Designing a nanobody against a fungal cupin domain

The target is a cupin type-2 domain-containing protein from the fungal order Xylariales, possibly just one domain of it. The site considered here is a patch of beta strands and neighboring loops, with both nonpolar and charged side chains.

Target sequence: MDITIDENEPEDSVDRYAMDTYVSGEEQLFIPPHWHKNHAEYLTVLEGRMEVSLDGQKVIVEAGDPPVLVARRVVHSIKSFEGERLVFRERPDPAGLYKAL

Starting nanobody, 120 residues: QVQLQESGGGLVQAGGSLRLSCAASGSISSYHSVGWYRQAPGKQRELVAAIRSDKSEVYANSVKGRFTISRDNAANTVYLQMNSLKPEDTAVYYCNVKSMVSPVVRVDYWGQGTQVTVSS

The two are predicted to dock like this:
Amino acid sequence: MDITIDENEPEDSVDRYAMDTYVSGEEQLFIPPHWHKNHAEYLTVLEGRMEVSLDGQKVIVEAGDPPVLVARRVVHSIKSFEGERLVFRERPDPAGLYKAL
Amino acid sequence: QVQLQESGGGLVQAGGSLRLSCAASGSISSYHSVGWYRQAPGKQRELVAAIRSDKSEVYANSVKGRFTISRDNAANTVYLQMNSLKPEDTAVYYCNVKSMVSPVVRVDYWGQGTQVTVSS
């Protein structure tokens, strides 16, 4: 996981903070169902594809797709595909590093 | 409904350049992603490049450093500048714009495609 800060963005900008997760494809990533009380987040696939579940509804997100908004209190999970490389980005709203700490 | 029309394809020698254009019938500023895909004979369609609503760009590894995507929202046009072309870039290139109706419902709009052929 890499954290990126664009210091040219205001401190309250969703575009300021990003957390990138790298999956080599040698293992399958599974982030089990969970939710966040105090923030939403934007999920972007930078390379490859992943399955996102939002309140039980599944969608495949690919590198050409727009960011997926996960609203506050929405139960979500993330799966990679076996043997496939994946890079995805998370941006919290409100902006900050509180997920990384 | 958005209609997309590609132009700029053709036959070019390896090492050459082409610029693809995609004219949209509606405003592309309202879409969350604009991009280019390609499909070679017998292959699955693959992403070449896209610009997302957060202005981030994505490129297939095979085209990084050679291809550049851009958009001109005033002209409702998406471009793909293709430099240092290789025979493996031979494909039909499709323009794509994406919107989201909900977090799980996606709407894709596709052009008819334009042929790019790179001879060795």

Numbering is sequential along each chain, with no antibody scheme. All structures are computed, and the effect of each change is inferred from the modelled interface, not measured. Each variant is built on and compared with the reference, the best design so far. The starting nanobody has no reliable placement on the target.

With V58P+V104T, the modelled interface deteriorates. Proline restricts the CDR2 backbone and threonine adds a hydroxyl to CDR3, but neither design has a dependable pose from which to read a cause.

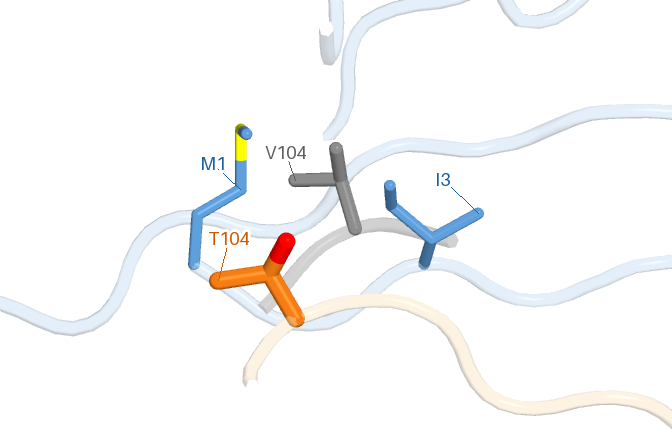
V104T near target Met1 and Ile3, with the old binder overlaid on the new pose; old side chains are gray, new ones orange and target residues blue. Here and below, any dashes link polar atoms that lie close in one sampled model; the text counts only contacts that most of the models share.

S33T+R106K is expected to hurt. Both changes are conservative, keeping a hydroxyl in CDR1 and a positive charge in CDR3, and the binder's position stays uncertain.

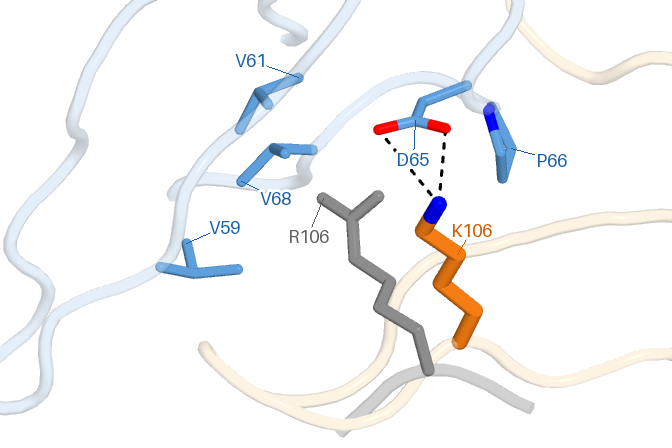
R106K with target Val59, Val61, Asp65, Pro66 and Val68.

V104Y is predicted to be damaging. Replacing a compact CDR3 side chain with a large aromatic one yields no trustworthy contacts.

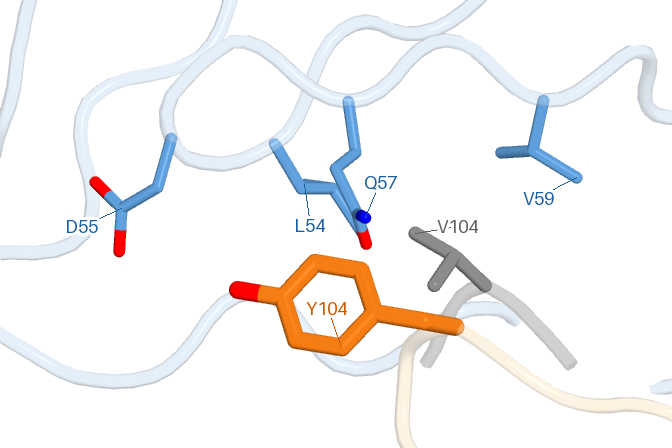
V104Y with target Leu54, Asp55, Gln57 and Val59.

D54I is predicted to destabilize the complex. It trades a negative charge in CDR2 for a branched hydrocarbon without settling the pose.

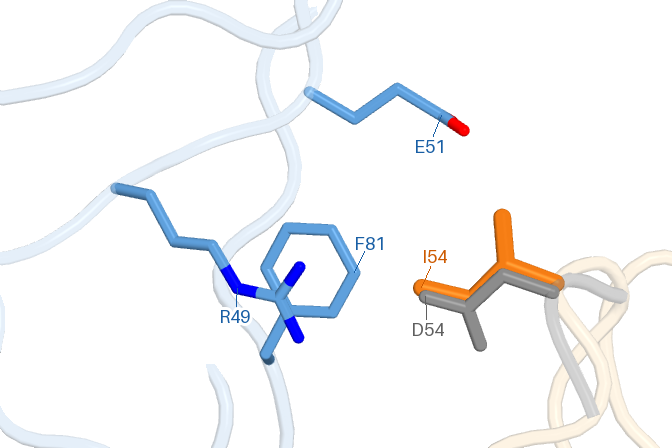
D54I with target Arg49, Glu51 and Phe81.

The modelled interface deteriorates with S33V. This CDR1 position loses its hydroxyl and gains bulk, though no reliable contacts show whether either matters.

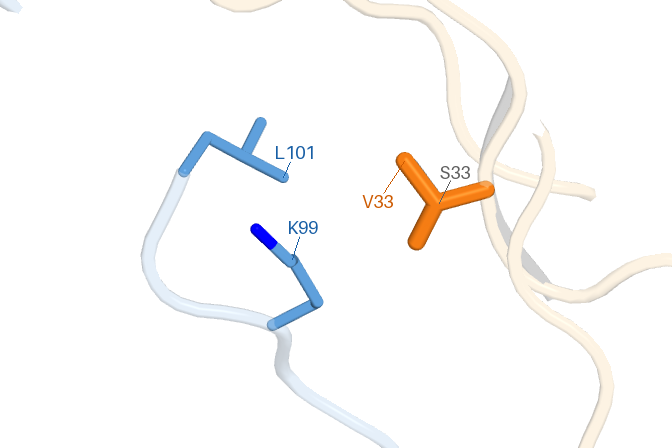
S33V with target Lys99 and Leu101.

A50P is expected to hurt. Proline removes a backbone hydrogen-bond donor where CDR2 begins and might strain the strand, but the model offers no firm evidence.

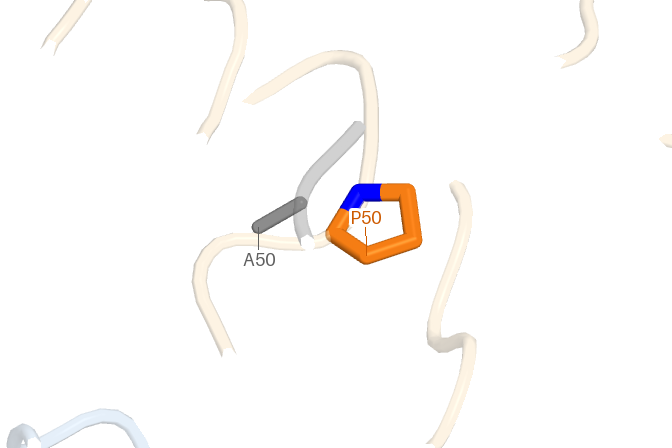
A50P, with no target residue close enough to draw.

M100L+V104I is predicted to be damaging. Both CDR3 positions stay hydrophobic while changing shape, and the placement is still unresolved.

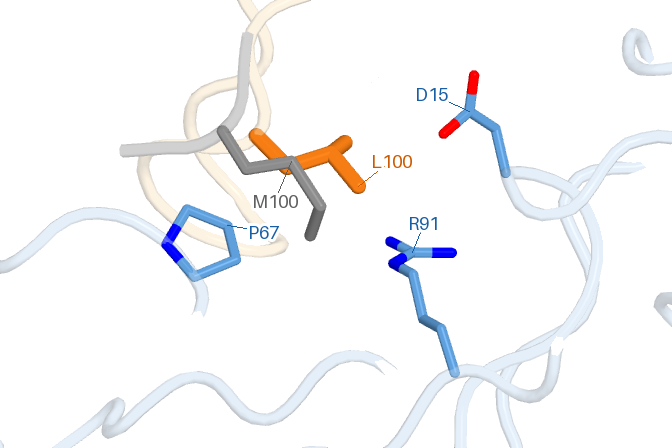
M100L with target Asp15, Pro67 and Arg91.

For S33G+S53E, the modelled interface deteriorates. CDR1 loses a side chain and CDR2 gains a negative charge, and their effects cannot be separated.

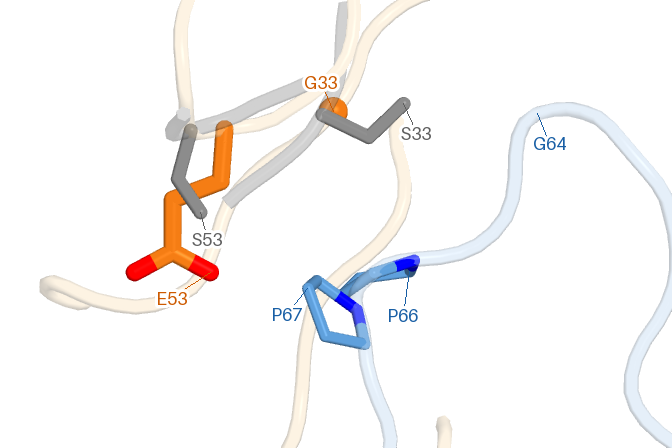
S33G+S53E with target Gly64, Pro66 and Pro67.

V58L is expected to hurt. The extra carbon lengthens a hydrophobic CDR2 side chain but brings no convincing fit.

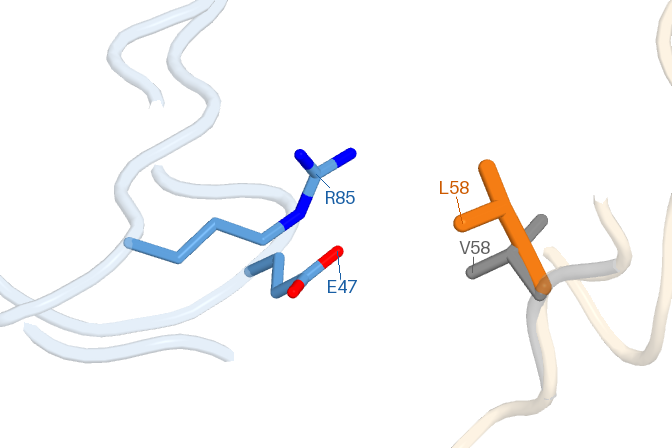
V58L with target Glu47 and Arg85.

S53V is predicted to destabilize the complex. A small polar CDR2 residue becomes nonpolar, with no dependable contacts to explain the result.

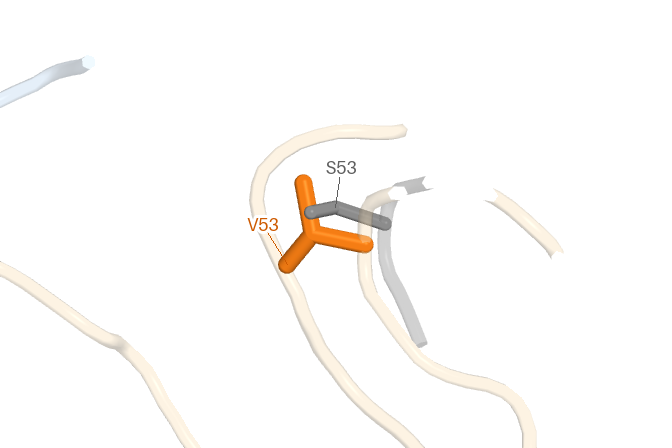
S53V, with no target residue close enough to draw.

With R52K+V104N, the modelled interface deteriorates. Lysine keeps the CDR2 charge with fewer hydrogen-bond donors, asparagine makes CDR3 more polar, and the pose remains in doubt.

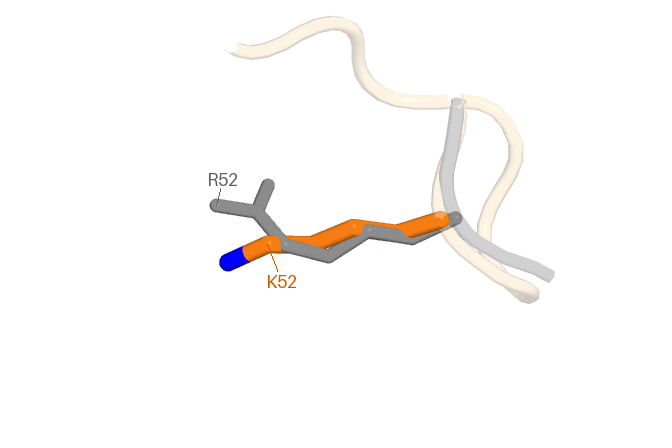
R52K, with no target residue close enough to draw.

D54E is predicted to be damaging. It extends the CDR2 acid by one methylene and leaves the placement uncertain. The starting sequence is still the reference.

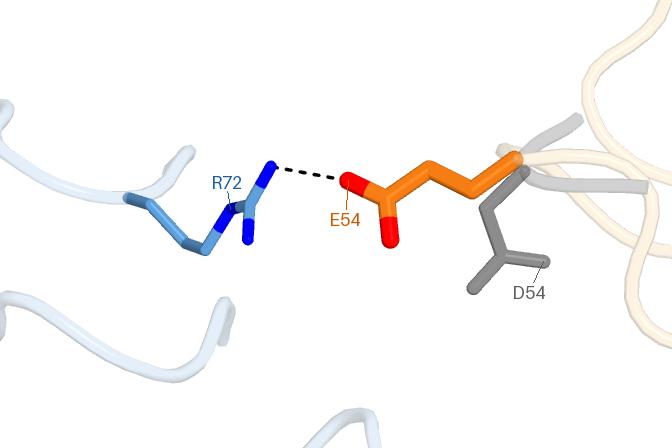
D54E with target Arg72.

R106W is predicted to stabilize the complex, and it becomes the reference. The design with Arg106 has no reliable pose, whereas this one does, with Trp106 in CDR3 lying against target Asp65, Pro66 and Val68. Arginine might seem the natural partner for an aspartate, but proline and valine offer mostly nonpolar surface. A broad indole ring probably covers that surface better than a flexible, charged side chain.

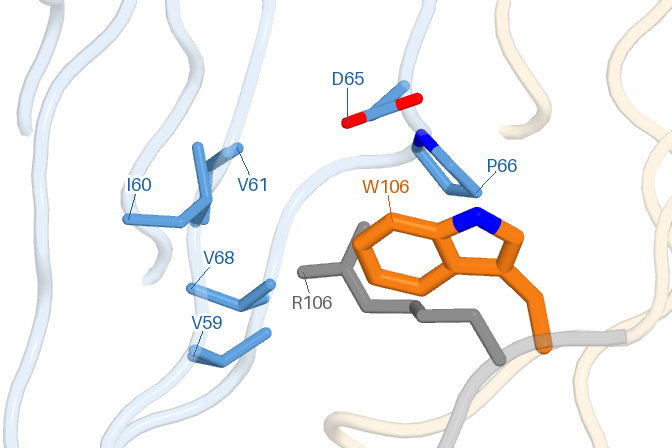
R106W with target Val59, Ile60, Val61, Asp65, Pro66 and Val68.

A50V+P103L is expected to hurt badly. In the reference, binder Ala50 just grazes target Gly64, while Pro103 in CDR3 rests on target Leu69 and forms a backbone-to-backbone hydrogen bond with it. The variant has no reliable pose. Leucine may free a loop that proline holds in shape, or valine may crowd the target's glycine, but the pair does not tell us which.

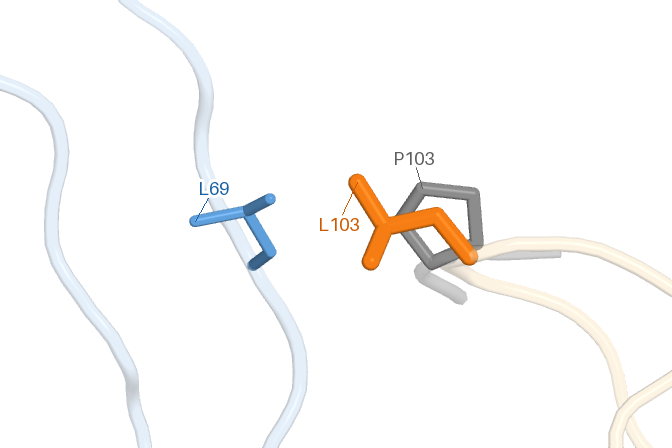
P103L with target Leu69.

The modelled interface deteriorates sharply with S33K+V104I. Binder Ser33 lightly brushes target Pro66, and Val104 sits against target Leu54 and Val68. After the changes, the placement becomes uncertain. A long, charged lysine seems poorly suited to a spot beside the proline ring, although isoleucine could also overfill the valine's niche.

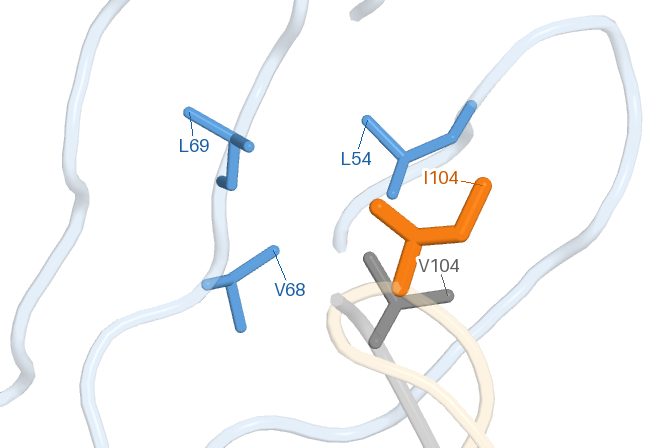
V104I with target Leu54, Val68 and Leu69.

R52H is predicted to be advantageous and is carried forward with Trp106. In CDR2, Arg52 contacts target Thr44 and Pro67 and hydrogen-bonds to the backbone of Val45 and Ala63. His52 keeps the Thr44 and Pro67 contacts, adds Gly64, and bonds to the backbone of Asp65 instead.

The rest of the interface adjusts too. Binder Ser33 settles onto target Pro66, and binder Asp54 leaves Pro67 to form a salt bridge with target Arg91. Binder Val58 loses target Ala63, and binder Lys98 loses its salt bridge to Asp65. The shorter ring may let the nanobody seat itself better against this loop, though so many shifts prevent crediting any one contact.

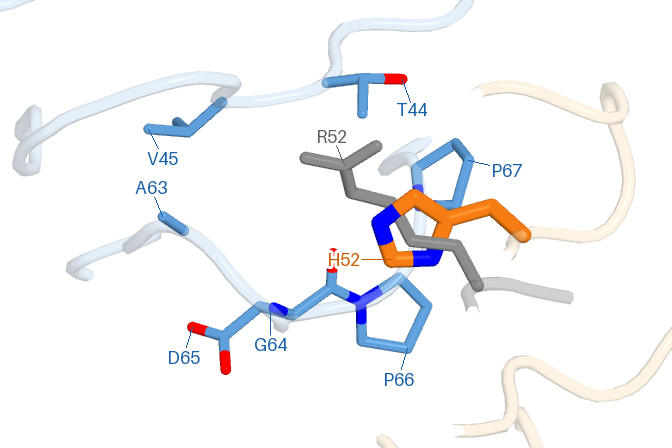
R52H with target Thr44, Val45 and the loop from Ala63 to Pro67.

S33R+K98I is predicted to destabilize the complex severely. In the reference, binder Ser33 touches target Pro66, and Lys98 in CDR3 lies along Asp65 and Pro66. The variant cannot be placed with confidence. Arginine, like lysine earlier, may be too large for position 33, while isoleucine removes a positive charge beside the target's aspartate. Either could be responsible.

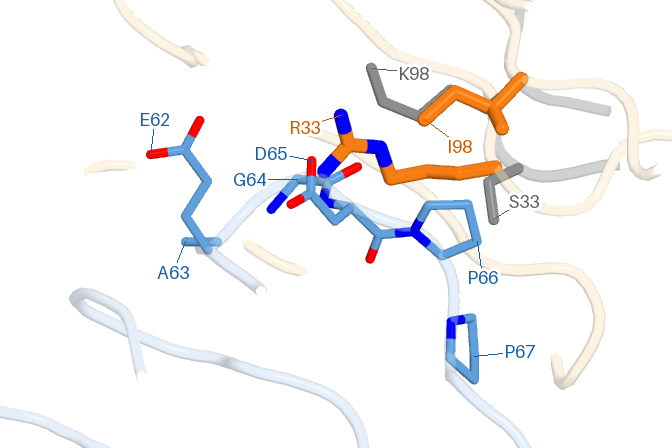
S33R+K98I with the target stretch from Glu62 to Pro67.

With M100Y+W106I, the modelled interface improves, and both CDR3 changes join the reference. Met100 touches only target Pro66. Tyr100 spreads over Pro66, Pro67 and Val68 and hydrogen-bonds to the Pro66 backbone, which fits the tendency of aromatic rings to stack on prolines. Ile106 keeps the contacts that Trp106 makes with Asp65 and Pro66, suggesting that this position needs nonpolar surface more than a ring.

Elsewhere, binder His32 reaches target Pro66, Val104 gains Gln57, and Lys98 regains its salt bridge to Asp65. His52 gives up its backbone hydrogen bond and Asp54 loses Arg91, so neither interaction appears essential. Tyrosine's wider footprint is an attractive explanation, but neither change is tested alone.

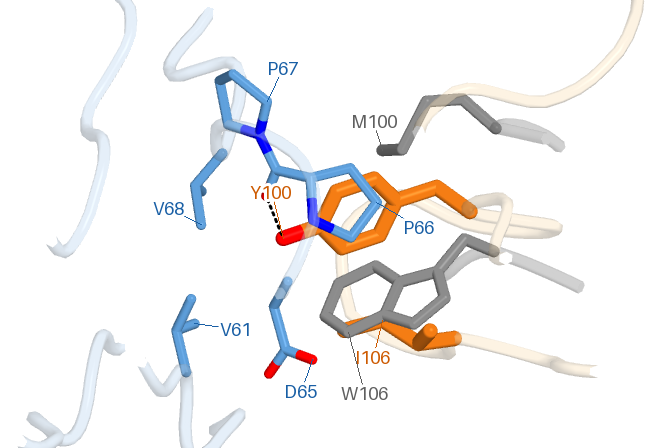
M100Y+W106I with target Val61, Asp65, Pro66, Pro67 and Val68.

K98N+Y100V is predicted to be highly damaging. In the reference, Lys98 touches target Gly64 and Pro66 and pairs with Asp65, while Tyr100 covers Pro66 through Val68. The variant loses its reliable pose. Asparagine cannot form a salt bridge, and valine has neither the ring nor the hydroxyl, so both losses plausibly contribute.

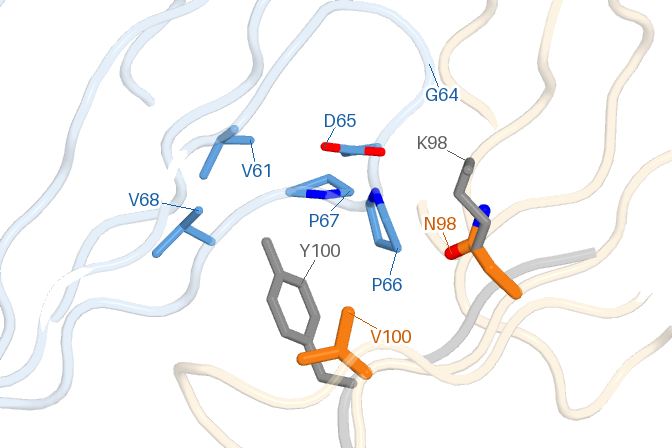
K98N+Y100V with target Val61 and the stretch from Gly64 to Val68.

The best design overall carries R52H+M100Y+W106I. Its modelled interface is greatly improved over the start, although confidence in it is only moderate.

Final nanobody: QVQLQESGGGLVQAGGSLRLSCAASGSISSYHSVGWYRQAPGKQRELVAAIHSDKSEVYANSVKGRFTISRDNAANTVYLQMNSLKPEDTAVYYCNVKSYVSPVVIVDYWGQGTQVTVSS

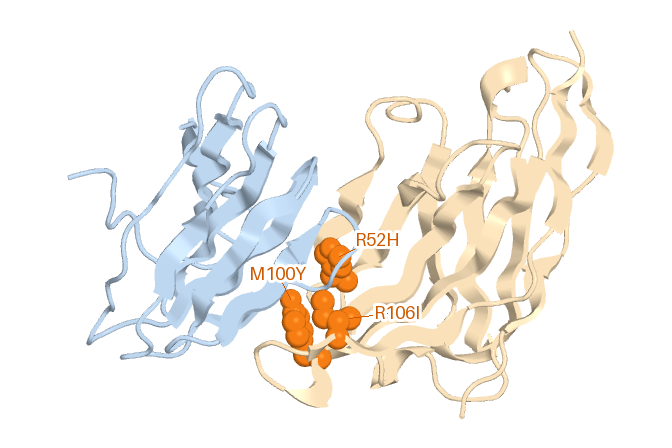
The final complex, with the target pale blue, the binder pale orange and the side chains that differ from the start as orange spheres.

The predictions favor a binder that wraps the target's Ala63 to Pro67 loop, with Pro66 at the center. They favor tyrosine at binder position 100 to cover the prolines and bond to the backbone, a hydrophobic residue at 106 against Asp65 and Pro66, and lysine at 98 to pair with Asp65. Histidine is preferred to arginine at 52, beside Gly64 and Pro67, and His32 and the small Ser33 complete the cover of Pro66.

Around this core, binder Val104 meets target Leu54, Gln57 and Val59, and binder Val58 meets target Leu46. From the framework, Leu47 touches target Ala63 and Gly64, and Asn61 hydrogen-bonds to target Glu47. Binder Asp54 ends up near the like charge of target Asp15, a possible weakness, although both replacements tried in the starting design are predicted to hurt.

The predictions argue against long, charged side chains at 33, a positive charge at 106, removing the charge at 98, shrinking Tyr100, and replacing Ala50, Pro103 or Val104. Most of these cautions rest on paired changes or uncertain poses, so they remain provisional, and whether any of these designs really binds is unknown.